# Mutating a minibinder against bacterial flavodoxin

A methionine in a loop of flavodoxin, a small bacterial electron carrier, sits beside a tyrosine and near a helix rich in phenylalanines. A 64-residue helical minibinder is modelled against this site. All structures and binding effects here come from calculation, with no experiment behind them.

Target: MKTLIIYGSNHGCAKKCAELLEENLKGEVDIVDIRKDITLDLNNYDKVVIGGSIYMGKIQKEIEEVCESYCDNLKEKKLGLFICCMNEENVEKQIKDNFPEKLILSAKVQGYFGGAFNFKDMNFFERFIIRKVFKSLANTNDKFKGIDMKKFVDMIERENIENFAKAMNEI

Starting binder: MNEVLKEFRKELKESMYKRAESLVEKYTLDELRNKLRDNRGKPIGKLLILAVIISSFRKGENPF

Structure prediction before any mutation:
Amino acid sequence: MKTLIIYGSNHGCAKKCAELLEENLKGEVDIVDIRKDITLDLNNYDKVVIGGSIYMGKIQKEIEEVCESYCDNLKEKKLGLFICCMNEENVEKQIKDNFPEKLILSAKVQGYFGGAFNFKDMNFFERFIIRKVFKSLANTNDKFKGIDMKKFVDMIERENIENFAKAMNEI
Amino acid sequence: MNEVLKEFRKELKESMYKRAESLVEKYTLDELRNKLRDNRGKPIGKLLILAVIISSFRKGENPF
């Protein structure tokens, strides 16, 4: 049984999550960065995991495009879906908003892998705005307290990745 | 209302804030999010960020 992991990432979070997932999956695993590979062949895989990073409510465009273009083929696979984002309170809504309903219904496993920030990829205006929003969110969510906007912030939920892999191994 | 939006109104140019409010009146939050994804690196991208944030907070939603 062979698994394909398809990920999309602008800032390295989904890549790291895909690597951690591979470490916990049984059998042979291939990993595809959808931004670097223009050809996708699903025929040799029984299991497929697809996911990406969400920015301001939207998953990376290339992941959305793959889900739309390969929807019928993906429905036939033992399918896992994941997202990387900072808003753990909206996970179900973000999956619903960013994957086709047909794939959500056919998926065997769905996961939230946490998030990571690289504020160096943001201009000054973005950082200013997001800093104010994070300060407001910190009033009700301890994950946002003490965030250093000058560093890469790693909030990956490694236990969730391990649990996702366990579920994938059992199907 | 939302204290973060009050701070933005005080700290940003009035014309920029009003332009973002015009977008919020014209487009749904989902439409604004799509426009932002398509225009993130462009000059209009910062206006769209503000519009998404205003629209999200008015609906009681997290903008992320």
């Amino acid at each position: 049984m062979k698994t394909l992991i398809i990920y999309g990432s602008n800032h390295g979070c989904a890549k790291k999550c895909a690597e951690l997932l591979e470490e916990n999956l049984k059998g042979e695993v291939d990993i595809v960065d959808i931004r670097k590979d223009i050809t996708l062949d699903l025929n040799n895989y029984d299991k497929v995991v697809i996911g990406g990073s969400i920015y301001m409510g939207k998953i990376q465009k290339e992941i959305e495009e793959v889900c739309e273009s390969y929807c019928d083929n993906l429905k036939e696979k033992k399918l896992g879906l994941f997202i990387c984002c900072m808003n753990e309170e909206n996970v179900e809504k973000q999956i619903k908003d960013n994957f086709p309903e047909k794939l959500i219904l056919s998926a065997k496993v769905q996961g939230y892998f946490g998030g990571a920030f690289n504020f160096k990829d943001m201009n000054f205006f973005e950082r200013f705005i997001i800093r104010k929003v994070f300060k407001s969110l910190a009033n009700t969510n301890d994950k946002f307290k003490g965030i250093d906007m000058k560093k890469f912030v790693d909030m990956i939920e490694r236990e969730n990745i391990e649990n996702f892999a366990k579920a994938m191994n059992e199907i | 209302m939302n204290e973060v939006l009050k701070e933005f109104r005080k700290e940003l140019k009035e014309s920029m804030y009003k332009r973002a409010e015009s977008l919020v009146e014209k487009y749904t939050l989902d439409e604004l999010r799509n426009k932002l994804r398509d225009n993130r690196g462009k000059p209009i991208g910062k206006l769209l960020i503000l519009a998404v944030i205003i629209s999200s907070f008015r609906k009681g939603e997290n903008p992320f």

Mutations are always in the binder, and each variant is built from and compared with the best design so far.

## 1. L36V

L36, in the binder's third helix, rests against target Y55 and M56. With valine there, the prediction is essentially unchanged, and leucine stays. The shorter side chain still reaches both residues, which may explain the tie, although binder R40 loses its salt bridge to target E126.

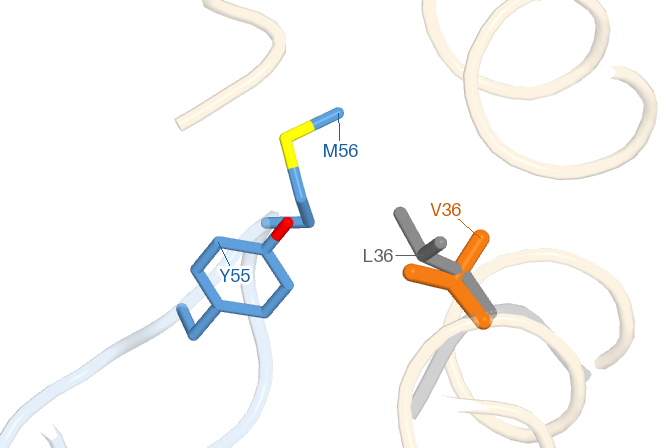
L36V beside target Y55 and M56, with the old side chain gray, the new one orange and target residues blue. These views use one predicted model apiece and draw its polar contacts as dashes; the text counts only contacts that most of the models share.

## 2. D30W, L36Y, P63K

D30 forms a salt bridge with target K58, L36 touches target Y55 and M56, and P63, in the binder's tail, lies on target V133. The variant is predicted to destabilize the complex severely. No reliable pose emerges, so the cause cannot be traced to any one mutation.

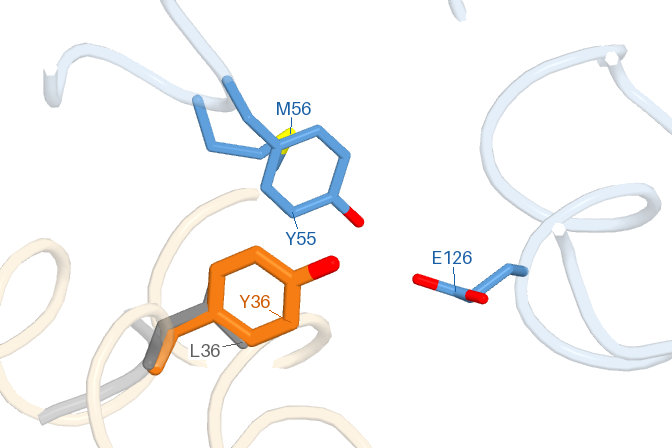
L36Y near target Y55, M56 and E126, with the variant overlaid on the earlier design's pose.

## 3. F8L, K10E, F64I

In the first helix, F8 covers target F128, I129, K132 and V133, while K10 has no lasting partner. The terminal F64 nestles among target M56, I130, V133, F134 and L137, with a backbone hydrogen bond to G57.

This variant comes out ahead in the prediction, and all three mutations carry forward. L8 keeps all but V133, I64 keeps V133, F134 and L137, and E10 stays unengaged. Branched aliphatic side chains may suit these greasy surfaces, but the reduced contacts do not explain the gain.

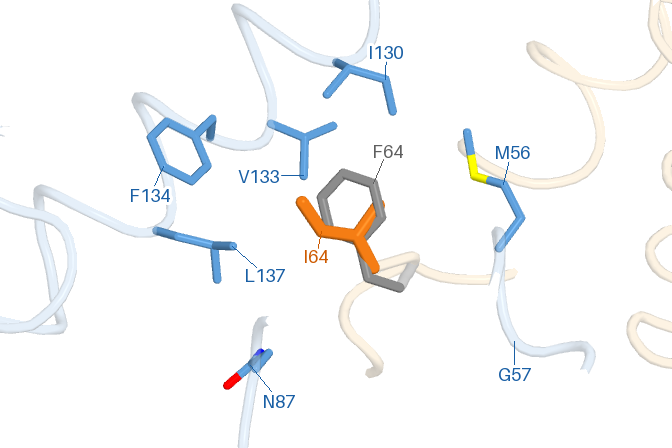
F64I with target M56, G57, N87, I130, V133, F134 and L137.

## 4. E11T, N34D, V52A

E11 lies against target F128 and pairs with K132. N34 hydrogen-bonds to target K58, and V52, in the fourth helix, grazes target M56. The modelled interface deteriorates sharply. T11 keeps F128 but loses the salt bridge, D34 gains one with K58, and A52 still grazes M56. The lost charge pair may matter, as may poorer packing within the binder.

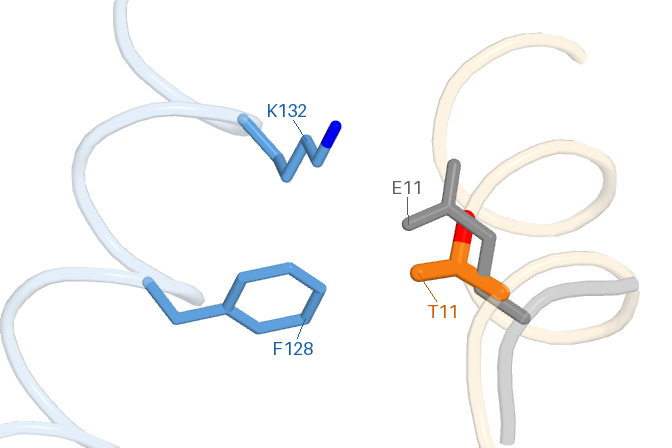
E11T beside target F128 and K132.

## 5. I49R, P63V, I64Q

I49, in the fourth helix, meets target F125, E126 and I129. P63 touches target V133, and I64 touches V133, F134 and L137. The combination is computed to be highly unfavorable. Its binding pose is uncertain, but placing charged and polar groups on largely nonpolar surfaces is a plausible cause.

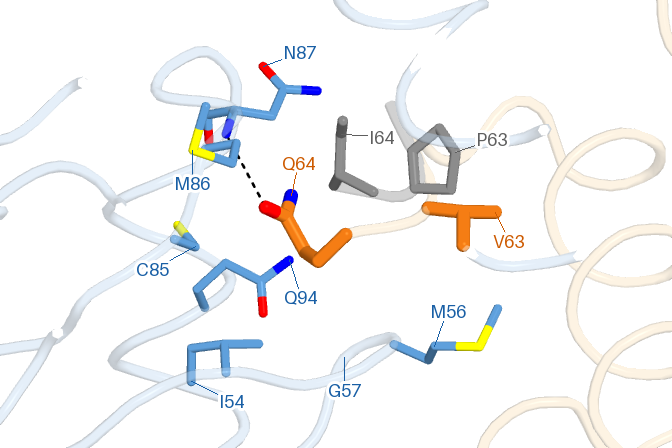
I64Q and P63V with target residues including M56, G57, M86 and N87.

## 6. E11D, R37T, E61K

E11 contacts target F128 and K132, and the binder's E61 brushes target K93. R37 lies along target K58 and K61, hydrogen-bonds to the I59 backbone and forms a salt bridge with target E64.

The variant underperforms in silico. D11 preserves its contacts, but T37 reaches only target K61, and the new lysine sits near target K93. Both the loss of arginine's reach and the added repulsion could contribute.

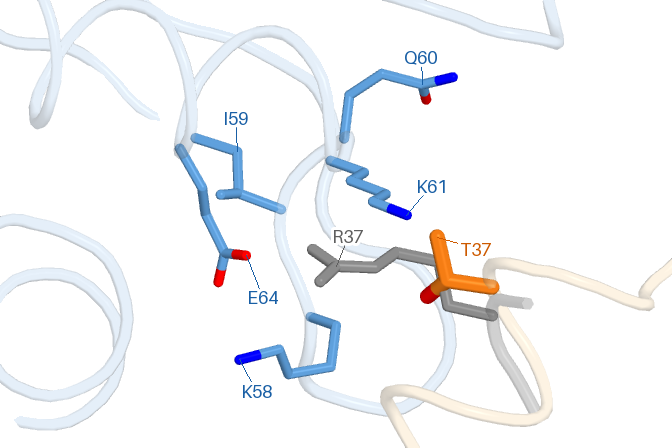
R37T with target K58, I59, Q60, K61 and E64.

## 7. L36F, L48Y, N62S

L36 sits on target Y55 and M56, L48 has no stable target contact, and N62 touches target L137. Together, the mutations are predicted to stabilize the complex, and all are kept.

F36 adds target E126 to its partners, S62 hydrogen-bonds to target N87, and Y48 stays off the target. Binder I49 now reaches target M56 too. The ring may fill the space beside Y55 more completely, though the credit cannot be divided here.

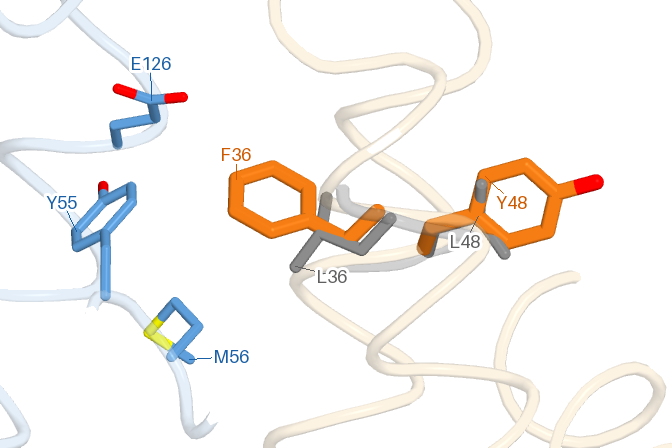
L36F and L48Y with target Y55, M56 and E126.

## 8. M1I, K46Y, I64Y

M1 has no regular partner, and K46 lies against target F125. I64 touches target V133, F134 and L137, and its backbone now hydrogen-bonds to N87. This variant comes out far behind in the prediction. The model cannot place it with confidence, so crowding by either tyrosine is only a guess.

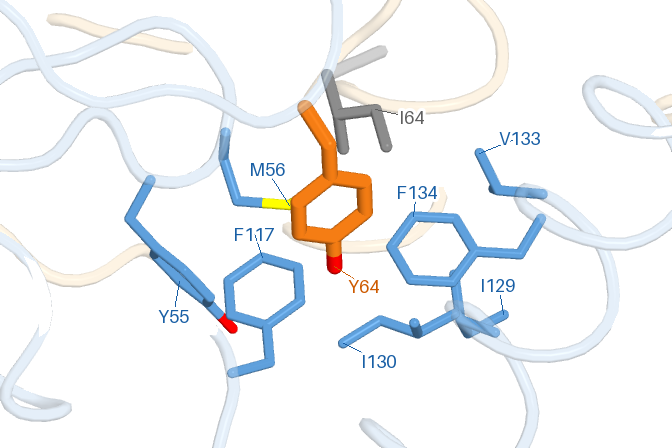
I64Y with target residues including M56, I130, V133 and F134.

## 9. K46V, L50M, V52T

Along the fourth helix, K46 touches target F125, L50 skims I129, and V52 meets M56. The change is computed to be strongly unfavorable. Each replacement keeps its partner, yet binder L8 loses target F128, I129 and K132. Altered packing inside the binder may have displaced the first helix.

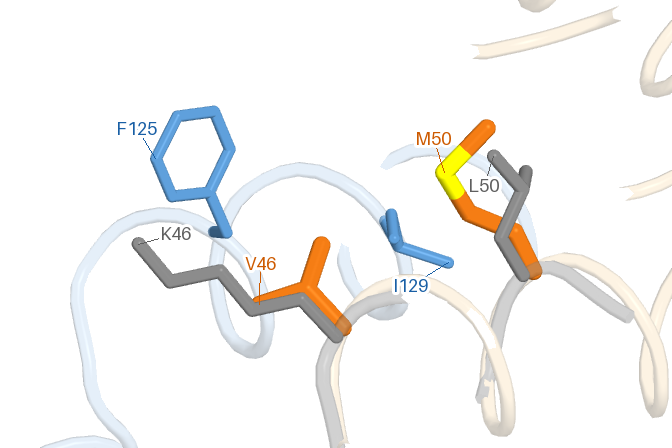
K46V and L50M beside target F125 and I129.

## 10. E7K, K46R, Y48L

E7 forms a salt bridge with target K132, K46 rests on target F125, and Y48 makes no sustained target contact. The modelled interface deteriorates. R46 keeps F125 and L48 remains unengaged, but K7 meets K132 without the salt bridge. Binder R33 also loses its hydrogen bond to the target M56 backbone. The charge reversal is a reasonable suspect, though it is not tested alone.

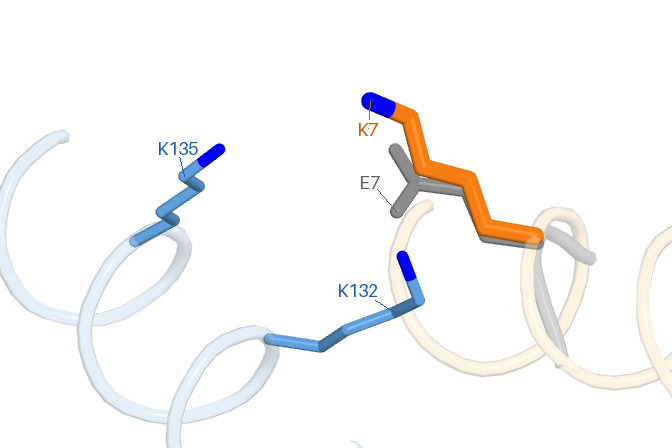
E7K near target K132 and K135.

## 11. F36M

F36 spans target Y55, M56 and E126. Methionine underperforms it in silico. M36 no longer reaches E126, and binder R33 and R40 lose packing against target M56 and E126, respectively. A new salt bridge from R33 to target D97 apparently does not compensate. This single change suggests that a broad, rigid ring fits better than a flexible chain.

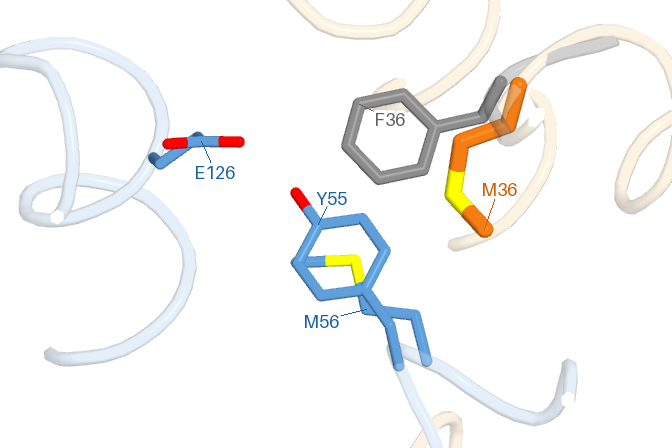
F36M with target Y55, M56 and E126.

## 12. I49M

I49 lies among target M56, F125 and I129. The mutation is computed to be about neutral, so isoleucine stays. M49 also reaches target E126 and I130, but binder I64 loses its backbone hydrogen bond to target N87. The gains and the loss may cancel.

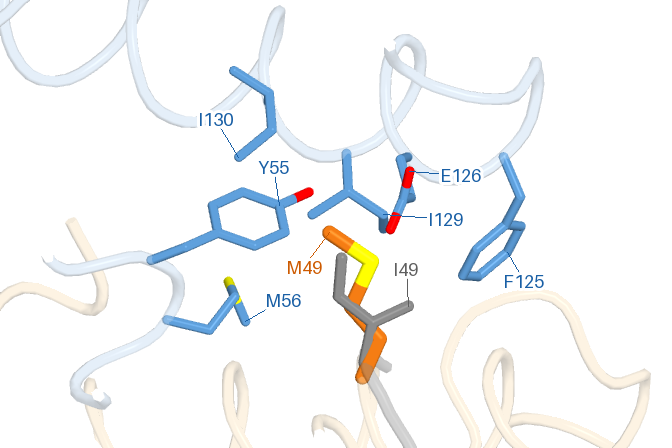
I49M with target Y55, M56, F125, E126, I129 and I130.

## 13. F57Y

F57, late in the fourth helix, has no persistent target contact at this stage. Tyrosine outperforms it in silico and joins the best design so far. Y57 only brushes target V133 and S136. A hydroxyl may suit this partly polar edge, but such light contact does not fully explain the gain.

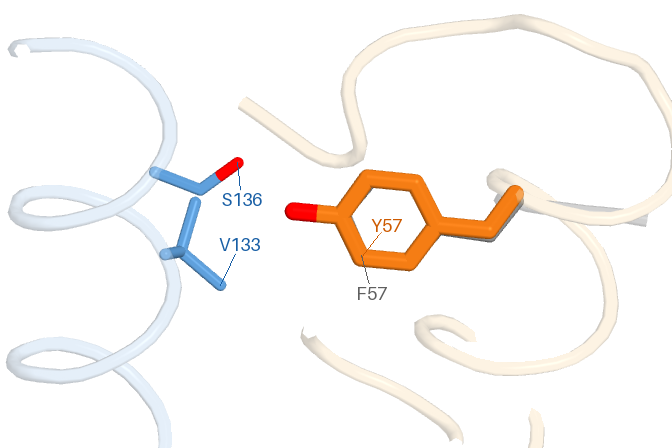
F57Y near target V133 and S136.

## 14. E3K, N34E, Y57L

E3 has no fixed partner, N34 hydrogen-bonds to target K58, and Y57 skims target V133 and S136. The variant is predicted to destabilize the complex. K3 stays unengaged, L57 falls out of contact, and E34 gives up the hydrogen bond and lies near the like-charged target E64. Either of the last two changes could be responsible.

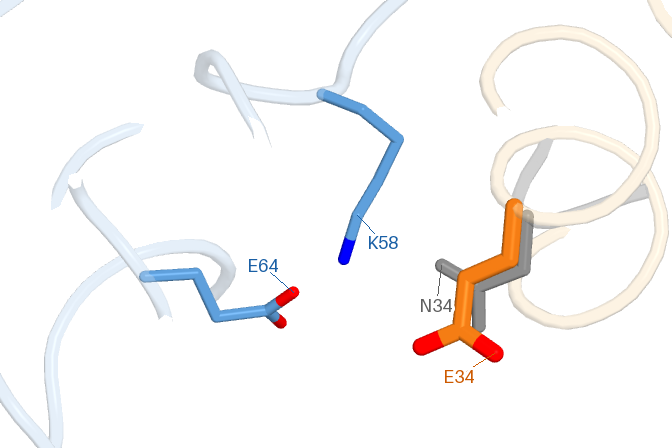
N34E with target K58 and E64.

## 15. E7S, R40L, E61P

E7 pairs with target K132, and the binder's E61 grazes target K93. R40, in the loop after the third helix, lies on target Y55 and forms a salt bridge with E126.

The variant falls well behind in the prediction. S7 retains a hydrogen bond to K132, L40 only skims Y55 and E126, and P61 loses contact. Binder F36, I49 and V52 also shed contacts, suggesting that the loss of charge pairs comes with looser packing in the center.

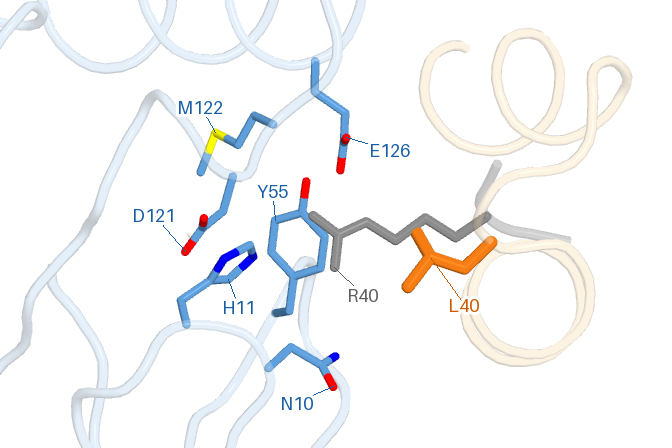
R40L with target residues including Y55, D121, M122 and E126.

## 16. L12F

L12, just after the first helix, touches target F125 and F128. Phenylalanine is predicted to destabilize the complex substantially. F12 keeps both partners, but binder L8 loses target F128 and I129, and E7 no longer packs against target K132. The larger ring probably wedges the first helix away.

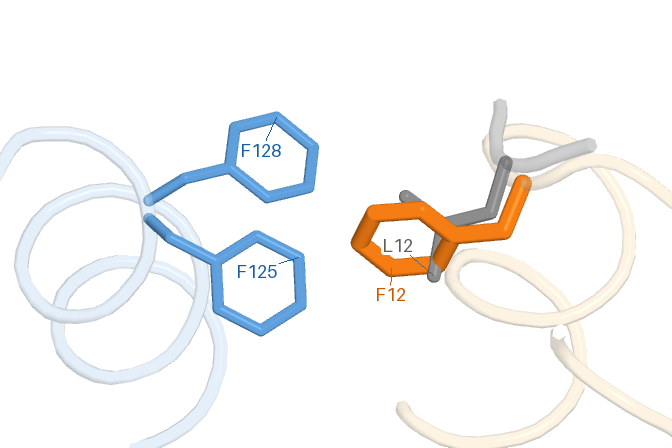
L12F beside target F125 and F128.

## 17. K46L, I49V, I64V

K46 touches target F125, I49 reaches M56, F125, E126 and I129, and I64 lies on V133, F134 and L137. The modelled interface deteriorates greatly. L46 spreads onto target E126 and I129, but V49 keeps only M56, and V64 keeps only V133 and the backbone bond to N87. Binder E7, L8 and L12 also lose contacts. The valines may be too short to fill their spaces.

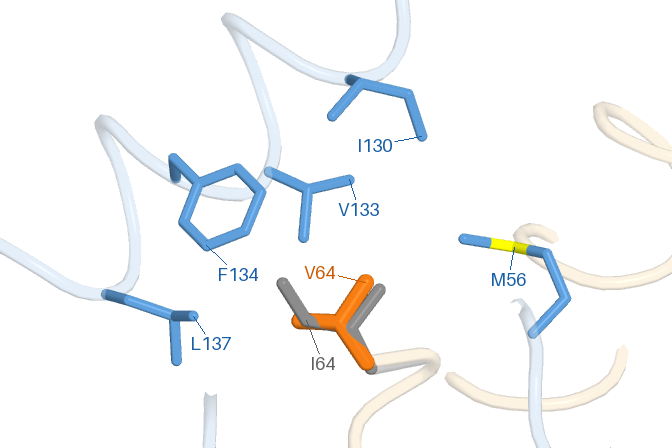
I64V with target M56, I130, V133, F134 and L137.

## The resulting design

The best design overall is variant 13, carrying F8L, K10E, L36F, L48Y, F57Y, N62S and F64I. It comes out far ahead of the start in the prediction, with a confidently modelled interface.

Final binder: MNEVLKELREELKESMYKRAESLVEKYTLDELRNKFRDNRGKPIGKLYILAVIISSYRKGESPI

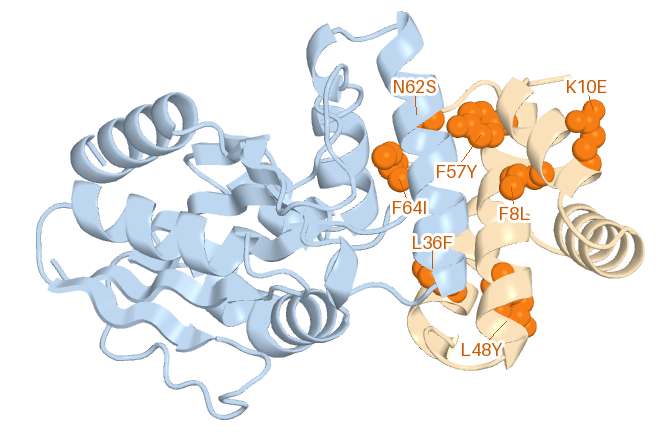
The final complex, with the target pale blue, the binder pale orange and side chains that differ from the start as orange spheres.

## What this target wants

The predictions favor a well-fitted nonpolar center. Binder F36, I49, V52 and I53 surround target M56. Phenylalanine beats methionine at 36, while isoleucine and methionine serve equally at 49. L8 and L12 lie against the target helix around F128, and I64 covers target V133, F134 and L137. Tyrosine is preferred over phenylalanine at 57.

Around this center, the favored design matches the target's charges: binder E7 and E11 pair with K132, D30 with K58, D38 with K61, R37 with E64, and R40 with E126. Binder R33 and R37 also hydrogen-bond to the target loop's backbone, and N34 and S62 to target K58 and N87.

The clearest things to avoid are phenylalanine at 12 and methionine at 36, each tested alone. The predictions also disfavor removing the charges at 7, 11, 37 or 40, replacing K46, and putting valine or polar side chains at 49 and 64, though that evidence comes only from combined mutations.